Designing a helical minibinder against a YlbF family regulator

The site on this YlbF family regulator from Sporosarcina thermotolerans is a helical surface where leucines, isoleucines and valines lie among serines and charged residues. A binder must cover the greasy side chains without leaving their polar neighbours buried and unpartnered. Every structure here is computed, and every binding outcome is inferred from those structures, not measured.

Target sequence: MMMTDEWMSIIEKAETLSDMILSSEIINEYRRANHAVYSDKLLAKAIYDFTNMKERYEEVQRFGRYHPDYKTVMKDIRIQKRNLDMNEQIAALRIAENDVQNLLNEVSAIIAKSVSDSVKAPAGDGFFTDSSCGGGCGSGGSCSCSA

Starting binder sequence: SSALSSLIDLLRFFSSSGDTPKQARPIVKRLAALQPELARLSAHASDDEKEEIAAIVLKVLFKKVIPIFDDDDPPPPPPPRRIRRIFDDDDDDD

Predicted complex (target, then binder):
Amino acid sequence: MMMTDEWMSIIEKAETLSDMILSSEIINEYRRANHAVYSDKLLAKAIYDFTNMKERYEEVQRFGRYHPDYKTVMKDIRIQKRNLDMNEQIAALRIAENDVQNLLNEVSAIIAKSVSDSVKAPAGDGFFTDSSCGGGCGSGGSCSCSA
Amino acid sequence: SSALSSLIDLLRFFSSSGDTPKQARPIVKRLAALQPELARLSAHASDDEKEEIAAIVLKVLFKKVIPIFDDDDPPPPPPPRRIRRIFDDDDDDD
């Protein structure tokens, strides 16, 4: 790719936007929610214990229900997960994480669209060869429209 | 291709649902000012070069943001929604 004034301008603007994203209220809310969870020693310990239990759960699942700890591990992980799910600070952190992910997904989609403007024409060979699509769309299969 | 068509359908669904966070709108508007420059840069590019352009731009955009989520405090959080997994192609060999 050749270095041009346009390329350098794009990179400079992308760096400015990176700083805007980093200083955005969406990222600041994530930082606040993350701090609220991990500055609470009881919550941080509960998350640590749940993470360790998830590792044991994966080991138990590999051996199946004959593992000597199967019933206890399955019970304990459900209880620990429920307790974390009911915590308002963890719920706020999950919402903030989702908002950040939605922001980054939107940014990615806009960049991809801006670069791939050659796709503005319909996919395939044009109009009503979409009978390959029409056959599957109504049956809840939406599976074959990719041709 | 079918992958590109699926991406376009996802973008249409996302836009029509209005799920974009309202706080993201100023960032998205400034990103839209970049669109004409990207379009001009891409006008002479092959499909492979377009993917490279997008990858480089996204790498620059997320350069400072991804480490916030990729490296946690000592204990990993229960919701492991690391941004690197979204843009990582580890589904390639797994």
């Amino acid at each position: 790719m050749m270095m041009t004034d346009e390329w350098m301008s794009i990179i400079e603007k992308a760096e400015t936007l990176s700083d805007m994203i980093l200083s955005s209220e969406i990222i600041n809310e994530y930082r606040r929610a993350n701090h609220a969870v991990y500055s609470d020693k009881l919550l941080a310990k509960a998350i640590y214990d749940f993470t360790n239990m998830k590792e044991r759960y994966e080991e138990v699942q590999r051996f199946g229900r004959y593992h000597p700890d199967y019933k206890t591990v399955m019970k304990d992980i459900r209880i620990q997960k429920r307790n974390l799910d009911m915590n308002e600070q963890i719920a706020a952190l999950r919402i903030a994480e989702n908002d950040v992910q939605n922001l980054l997904n939107e940014v990615s989609a806009i960049i991809a669209k801006s670069v791939s403007d050659s796709v503005k024409a319909p996919a395939g060979d044009g109009f009503f060869t979409d009978s390959s699509c029409g056959g599957g769309c109504g049956s809840g299969g939406s599976c074959s429209c990719s041709a | 291709s079918s992958a590109l068509s699926s991406l376009i359908d996802l973008l249409r669904f996302f836009s029509s649902s209005g799920d974009t966070p309202k706080q993201a709108r100023p960032i998205v508007k400034r990103l839209a000012a970049l669109q004409p420059e990207l379009a001009r840069l891409s006008a002479h590019a092959s499909d492979d070069e377009k993917e490279e352009i997008a990858a480089i731009v996204l790498k620059v955009l997320f350069k400072k943001v991804i480490p916030i989520f990729d490296d946690d405090d000592p204990p990993p959080p229960p919701p492991p929604r690391r941004i690197r997994r979204i843009f990582d192609d580890d589904d390639d060999d797994d």

Each variant is compared with the baseline, the best design so far. Mutations are always in the binder, whose second and third helices make most of the starting interface.

1. The first variant has methionine in place of Leu11, a first-helix residue with no lasting target contact. Checked in silico, it looks like an upgrade and becomes the baseline. Met11 grazes target Asn105 and Ser108, while binder Thr20 gains a hydrogen bond to target Glu106 and binder Ile27 reaches target Met20. The benefit may come largely from these indirect adjustments.

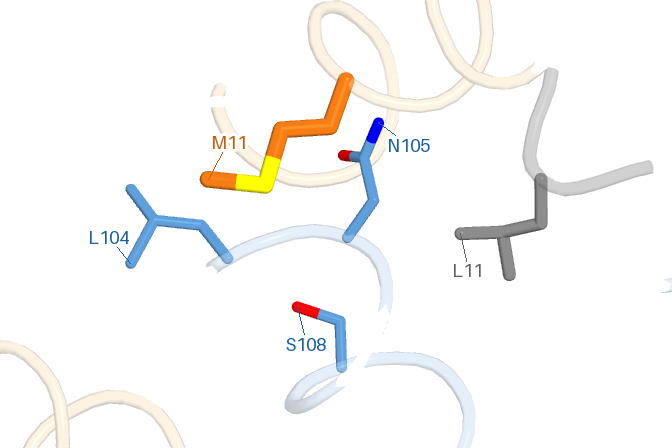
Methionine in place of Leu11 near target Leu104, Asn105 and Ser108, with the old side chain gray, the new one orange and target residues blue. Only one of the repeated predictions is pictured each time, with dashes for its possible hydrogen bonds; a bond that most other predictions lack is treated as absent in the text.

2. Phenylalanine goes in place of Leu61, which lies in the third helix against target Ala14, Leu17 and Ile111 and hydrogen-bonds through its backbone to target Ser18. The variant is predicted to associate far less readily, and the baseline stands. No reliable pose emerges; perhaps the larger ring cannot be accommodated in this baseline's packing.

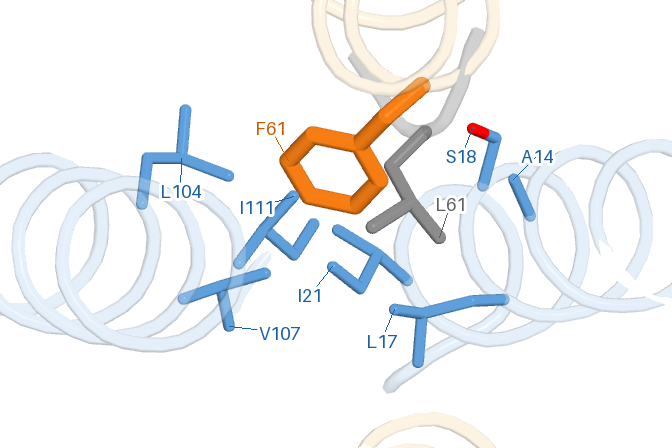
Phenylalanine in place of Leu61, with target Ala14, Leu17, Ser18 and Ile111.

3. Next comes asparagine in place of Leu31, a second-helix residue nestled against target Leu17, Val107, Ile110 and Ile111. The model suggests lower affinity, so leucine stays. Asn31 retains target Leu17 and Ile110 and hydrogen-bonds to the backbone of target Val107, but both it and binder Leu61 lose target Ile111. The new bond probably cannot repay burying an amide in a greasy patch.

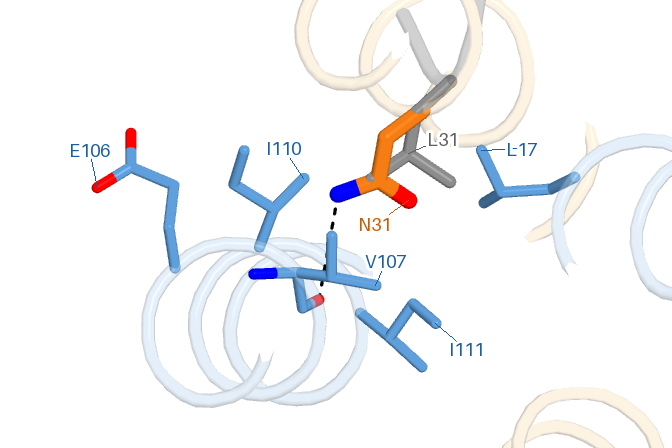
Asparagine in place of Leu31, with target Leu17, Val107, Ile110 and Ile111.

4. Leucine goes in place of Lys64, which forms a salt bridge from the third helix to target Asp19 and leans on target Leu22. In silico this looks like a large downgrade, and it is dropped. The complex cannot be placed with confidence. Leucine could suit target Leu22, but offers the aspartate no charge partner, which is the likely cost.

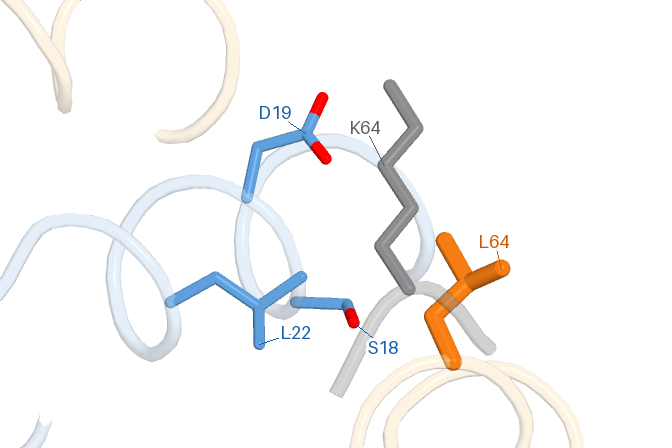
Leucine in place of Lys64, with target Ser18, Asp19 and Leu22.

5. This variant has glutamate in place of Leu34 and leucine in place of Phe69. The former touches target Ile10, Lys13 and Leu17, the latter target Tyr30 and Val100. Predicted association is far poorer, and neither mutation is kept. No dependable pose remains. Burying a charge and removing an aromatic ring are both plausible costs, but this variant cannot separate them.

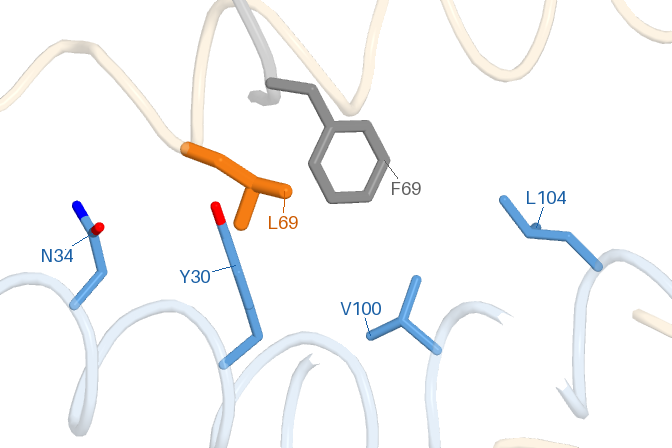
Leucine in place of Phe69, laid onto the earlier pose, with target Tyr30, Val100 and Leu104.

6. The third helix takes tyrosine in place of Glu52 and methionine in place of Val60. Glu52 touches target Met1; Val60 meets target Ala14 and Glu15, with a backbone hydrogen bond to target Ser18. The model suggests much lower affinity, and the pair is discarded. The binder finds no convincing position. Either bulkier residue might crowd the interface.

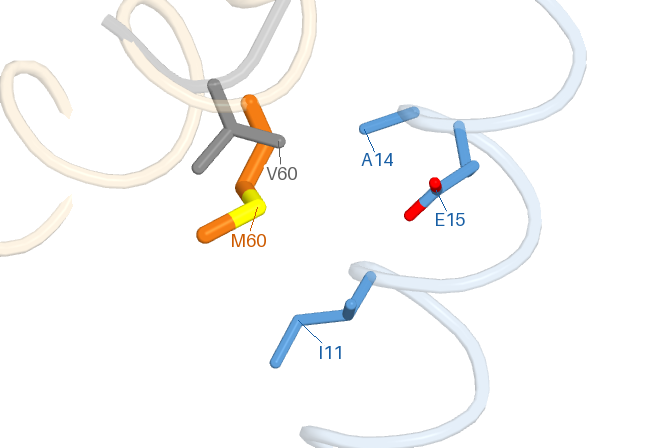
Methionine in place of Val60, with target Ile11, Ala14 and Glu15.

7. Serine goes in place of Phe87, which rests against target Lys81 from the fourth helix. Computationally it looks like a wash, and the baseline is unchanged. Ser87 makes no persistent contact, the pose shifts, and binder Ile53 loses target Met1. The ring's contact appears dispensable.

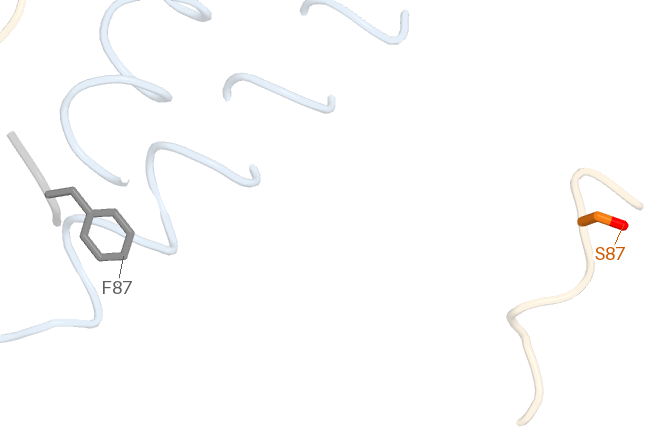
Serine in place of Phe87, with no target residue close enough to draw.

8. Here lysine is in place of Leu61 and alanine in place of Arg82. Leu61 sits against target Ala14, Leu17 and Ile111, whereas Arg82, in a loop, has no regular contact. The variant is expected to associate far less readily and is set aside. It yields no trustworthy pose. A charge among hydrophobic residues makes lysine the likelier cause, though it is not tested alone.

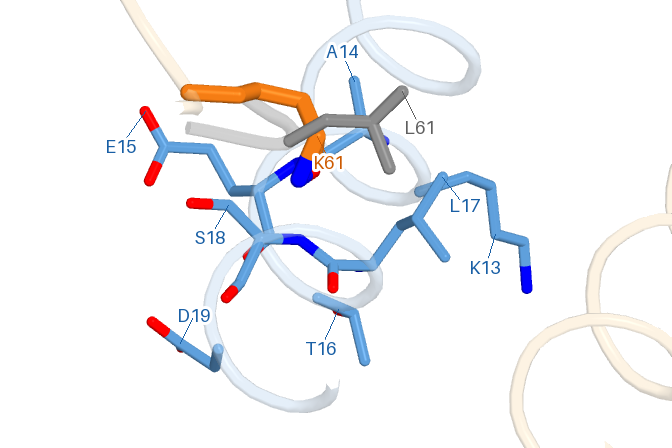
Lysine in place of Leu61, with target Ala14, Leu17 and Ser18.

9. Proline goes in place of Glu52, the third-helix neighbour of target Met1. The model suggests affinity falls sharply, so glutamate stays. No pose is well supported. Proline lacks the amide hydrogen that a helix needs and may distort this one. Since the tyrosine-bearing variant also fares badly, glutamate itself could matter too.

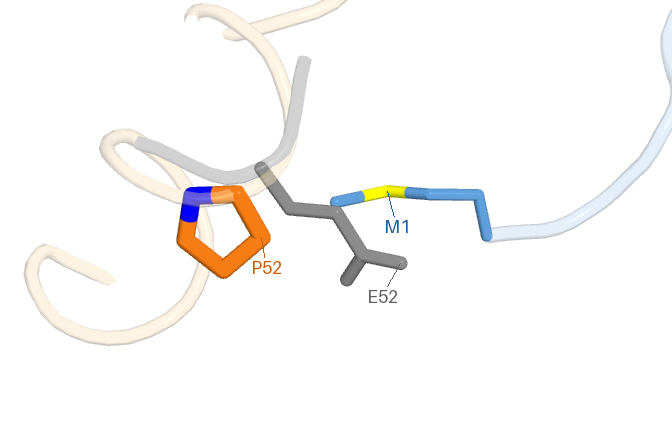
Proline in place of Glu52, with target Met1.

10. Alanine goes in place of Val60, beside target Ala14, Glu15 and Ser18. This computes as a downgrade and is not kept. Ala60 touches only target Ile11, the backbone hydrogen bond disappears, and binder Val28 loses target Ile110. Alanine probably underfills the space. The methionine variant hints at an upper size limit too, though it carries a second mutation.

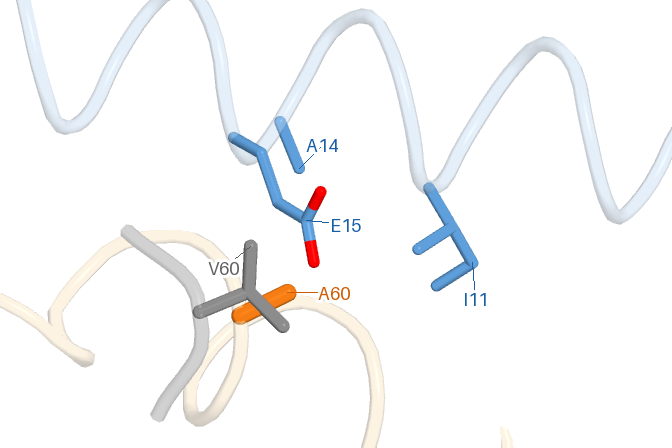
Alanine in place of Val60, with target Ile11, Ala14 and Glu15.

11. Threonine goes in place of Leu34, which reaches from the second helix to target Ile10, Lys13 and Leu17. Modelled association is far weaker, and leucine remains. The complex has no credible pose. Threonine is shorter, more polar and less comfortable in helices. Together with the glutamate variant, this suggests a need for a sizeable nonpolar side chain.

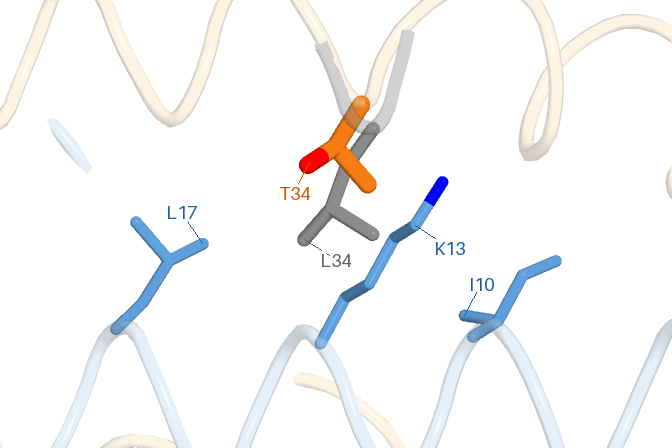
Threonine in place of Leu34, with target Ile10, Lys13 and Leu17.

12. Asparagine goes in place of Ala43, a second-helix residue that does not consistently touch the target. The model suggests lower affinity, and the baseline holds. Asn43 makes no steady contact either, while binder Thr20 loses packing against target Glu106 and binder Ile53 loses target Met1. Local contacts do not explain this; asparagine's weaker helix preference might.

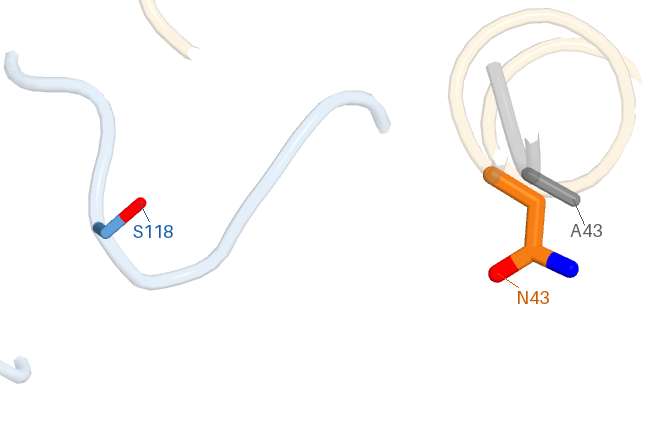
Asparagine in place of Ala43, with target Ser118.

13. Phenylalanine goes in place of Val65, which touches target Ile21 from the third helix. In silico it looks like a large upgrade and becomes the baseline. Phe65 spans target Ile21, Leu22, Ile27 and Leu104, apparently filling hydrophobic space that valine leaves open. The pose shifts: binder Ser6, Phe13 and Phe14 gain target Ile110, Asn102 and Ile26 respectively, while binder Thr20 and Pro21 lose target Glu106 and Ile26.

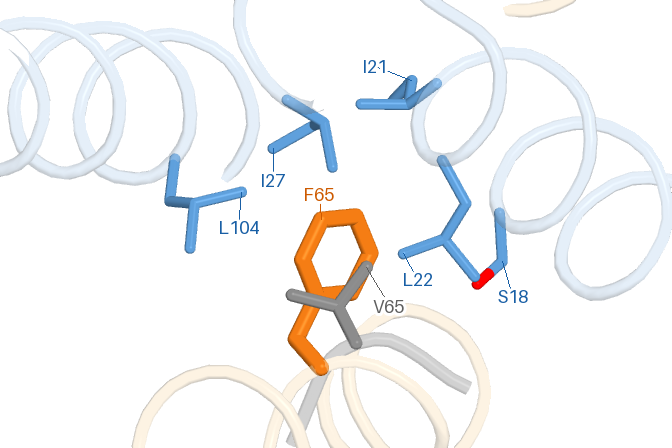
Phenylalanine in place of Val65, with target Ile21, Leu22, Ile27 and Leu104.

14. This variant has isoleucine in place of Gln35, which touches target Ile110 and Ser114, and glycine in place of Phe87, now clear of the target. It is predicted to associate about as readily as the baseline, and neither mutation is adopted. Ile35 keeps the same partners, Gly87 has none, and binder Leu58 gains target Pro122. Position 35 seems to tolerate either polarity.

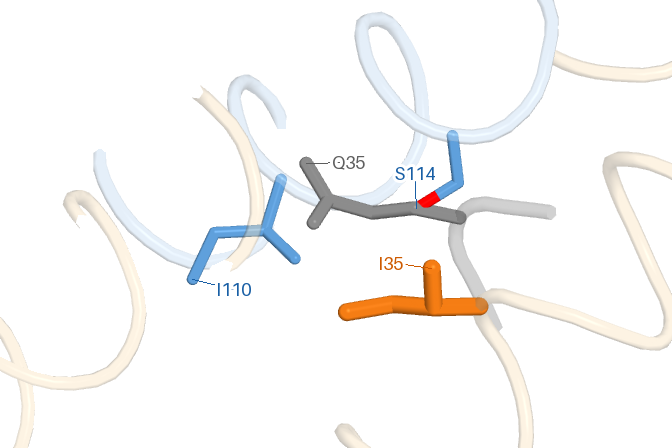
Isoleucine in place of Gln35, with target Ile110 and Ser114.

15. Arginine goes in place of Ala3, which has no stable target contact at the start of the first helix. The model leaves affinity about where it was, so alanine stays. Arg3 only brushes target Ser114, presumably too lightly to matter.

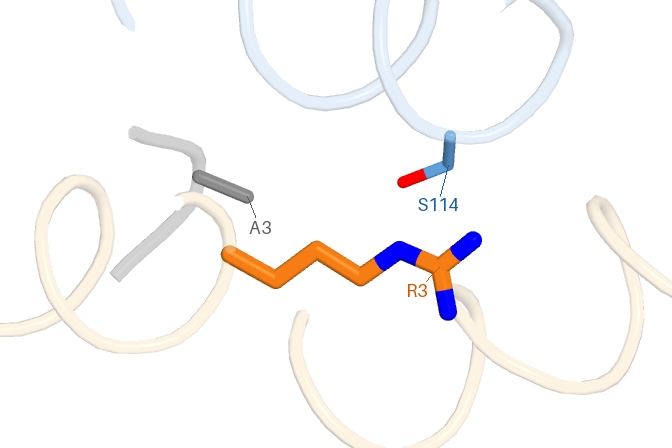
Arginine in place of Ala3, with target Ser114.

16. Alanine goes in place of Ser15, which has no lasting contact, and phenylalanine in place of Leu61, now against target Ala14, Leu17 and Ser18. The pair computes as an upgrade and becomes the baseline. Ala15 remains off the interface. Phe61 meets target Leu17, Ser18, Ile21, Leu104, Val107 and Ile111, keeping the backbone hydrogen bond. The pose shifts, and binder Leu31, Phe62 and Phe65 lose target Ile111, Val107 and Ile27 respectively. The same ring fares badly in variant 2, so context matters: Phe65 may have made room for it, although Ala15 could also contribute.

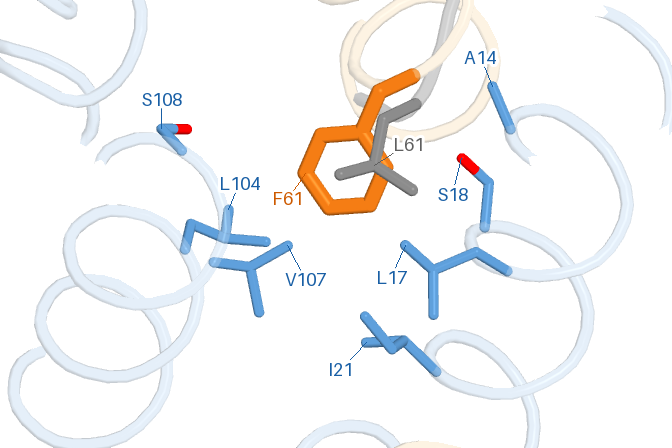
Phenylalanine in place of Leu61, with target Leu17, Ser18, Ile21, Leu104 and Val107.

The best design carries Met11, Ala15, Phe61 and Phe65. It is predicted to bind far better than the starting design, with a confidently modelled interface.

Final binder sequence: SSALSSLIDLMRFFASSGDTPKQARPIVKRLAALQPELARLSAHASDDEKEEIAAIVLKVFFKKFIPIFDDDDPPPPPPPRRIRRIFDDDDDDD

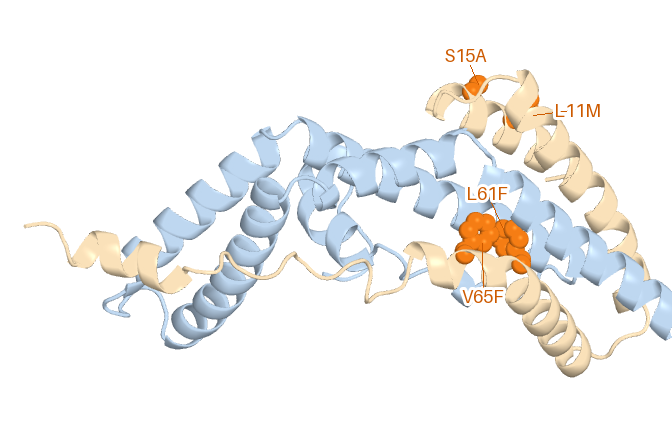
The whole final complex, with the target pale blue, the binder pale orange and the side chains that differ from the start as orange spheres.

The predictions favor a binder that fills the hydrophobic surface around target Leu17, Ile21, Leu104, Val107 and Ile111. On the binder's third helix, that means an aromatic ring at 65, valine over alanine at 60, and a nonpolar residue at 61, where phenylalanine is favored only in the design that also has Phe65 and Ala15. On the second helix, leucines at 31 and 34 cover target Val107, Ile110 and Ile10.

At the margins, the predictions favor a positive charge at binder position 64, facing target Asp19. Binder Glu37 pairs with target Lys13, and binder Leu41, Ile53 and Val57 surround target Trp7, though none of these is varied. Binder positions 3, 35 and 87 appear forgiving. The changes to avoid are polar or charged side chains in the hydrophobic centre, loss of the Lys64 salt bridge, and helix-weakening residues such as proline at 52 or asparagine at 43.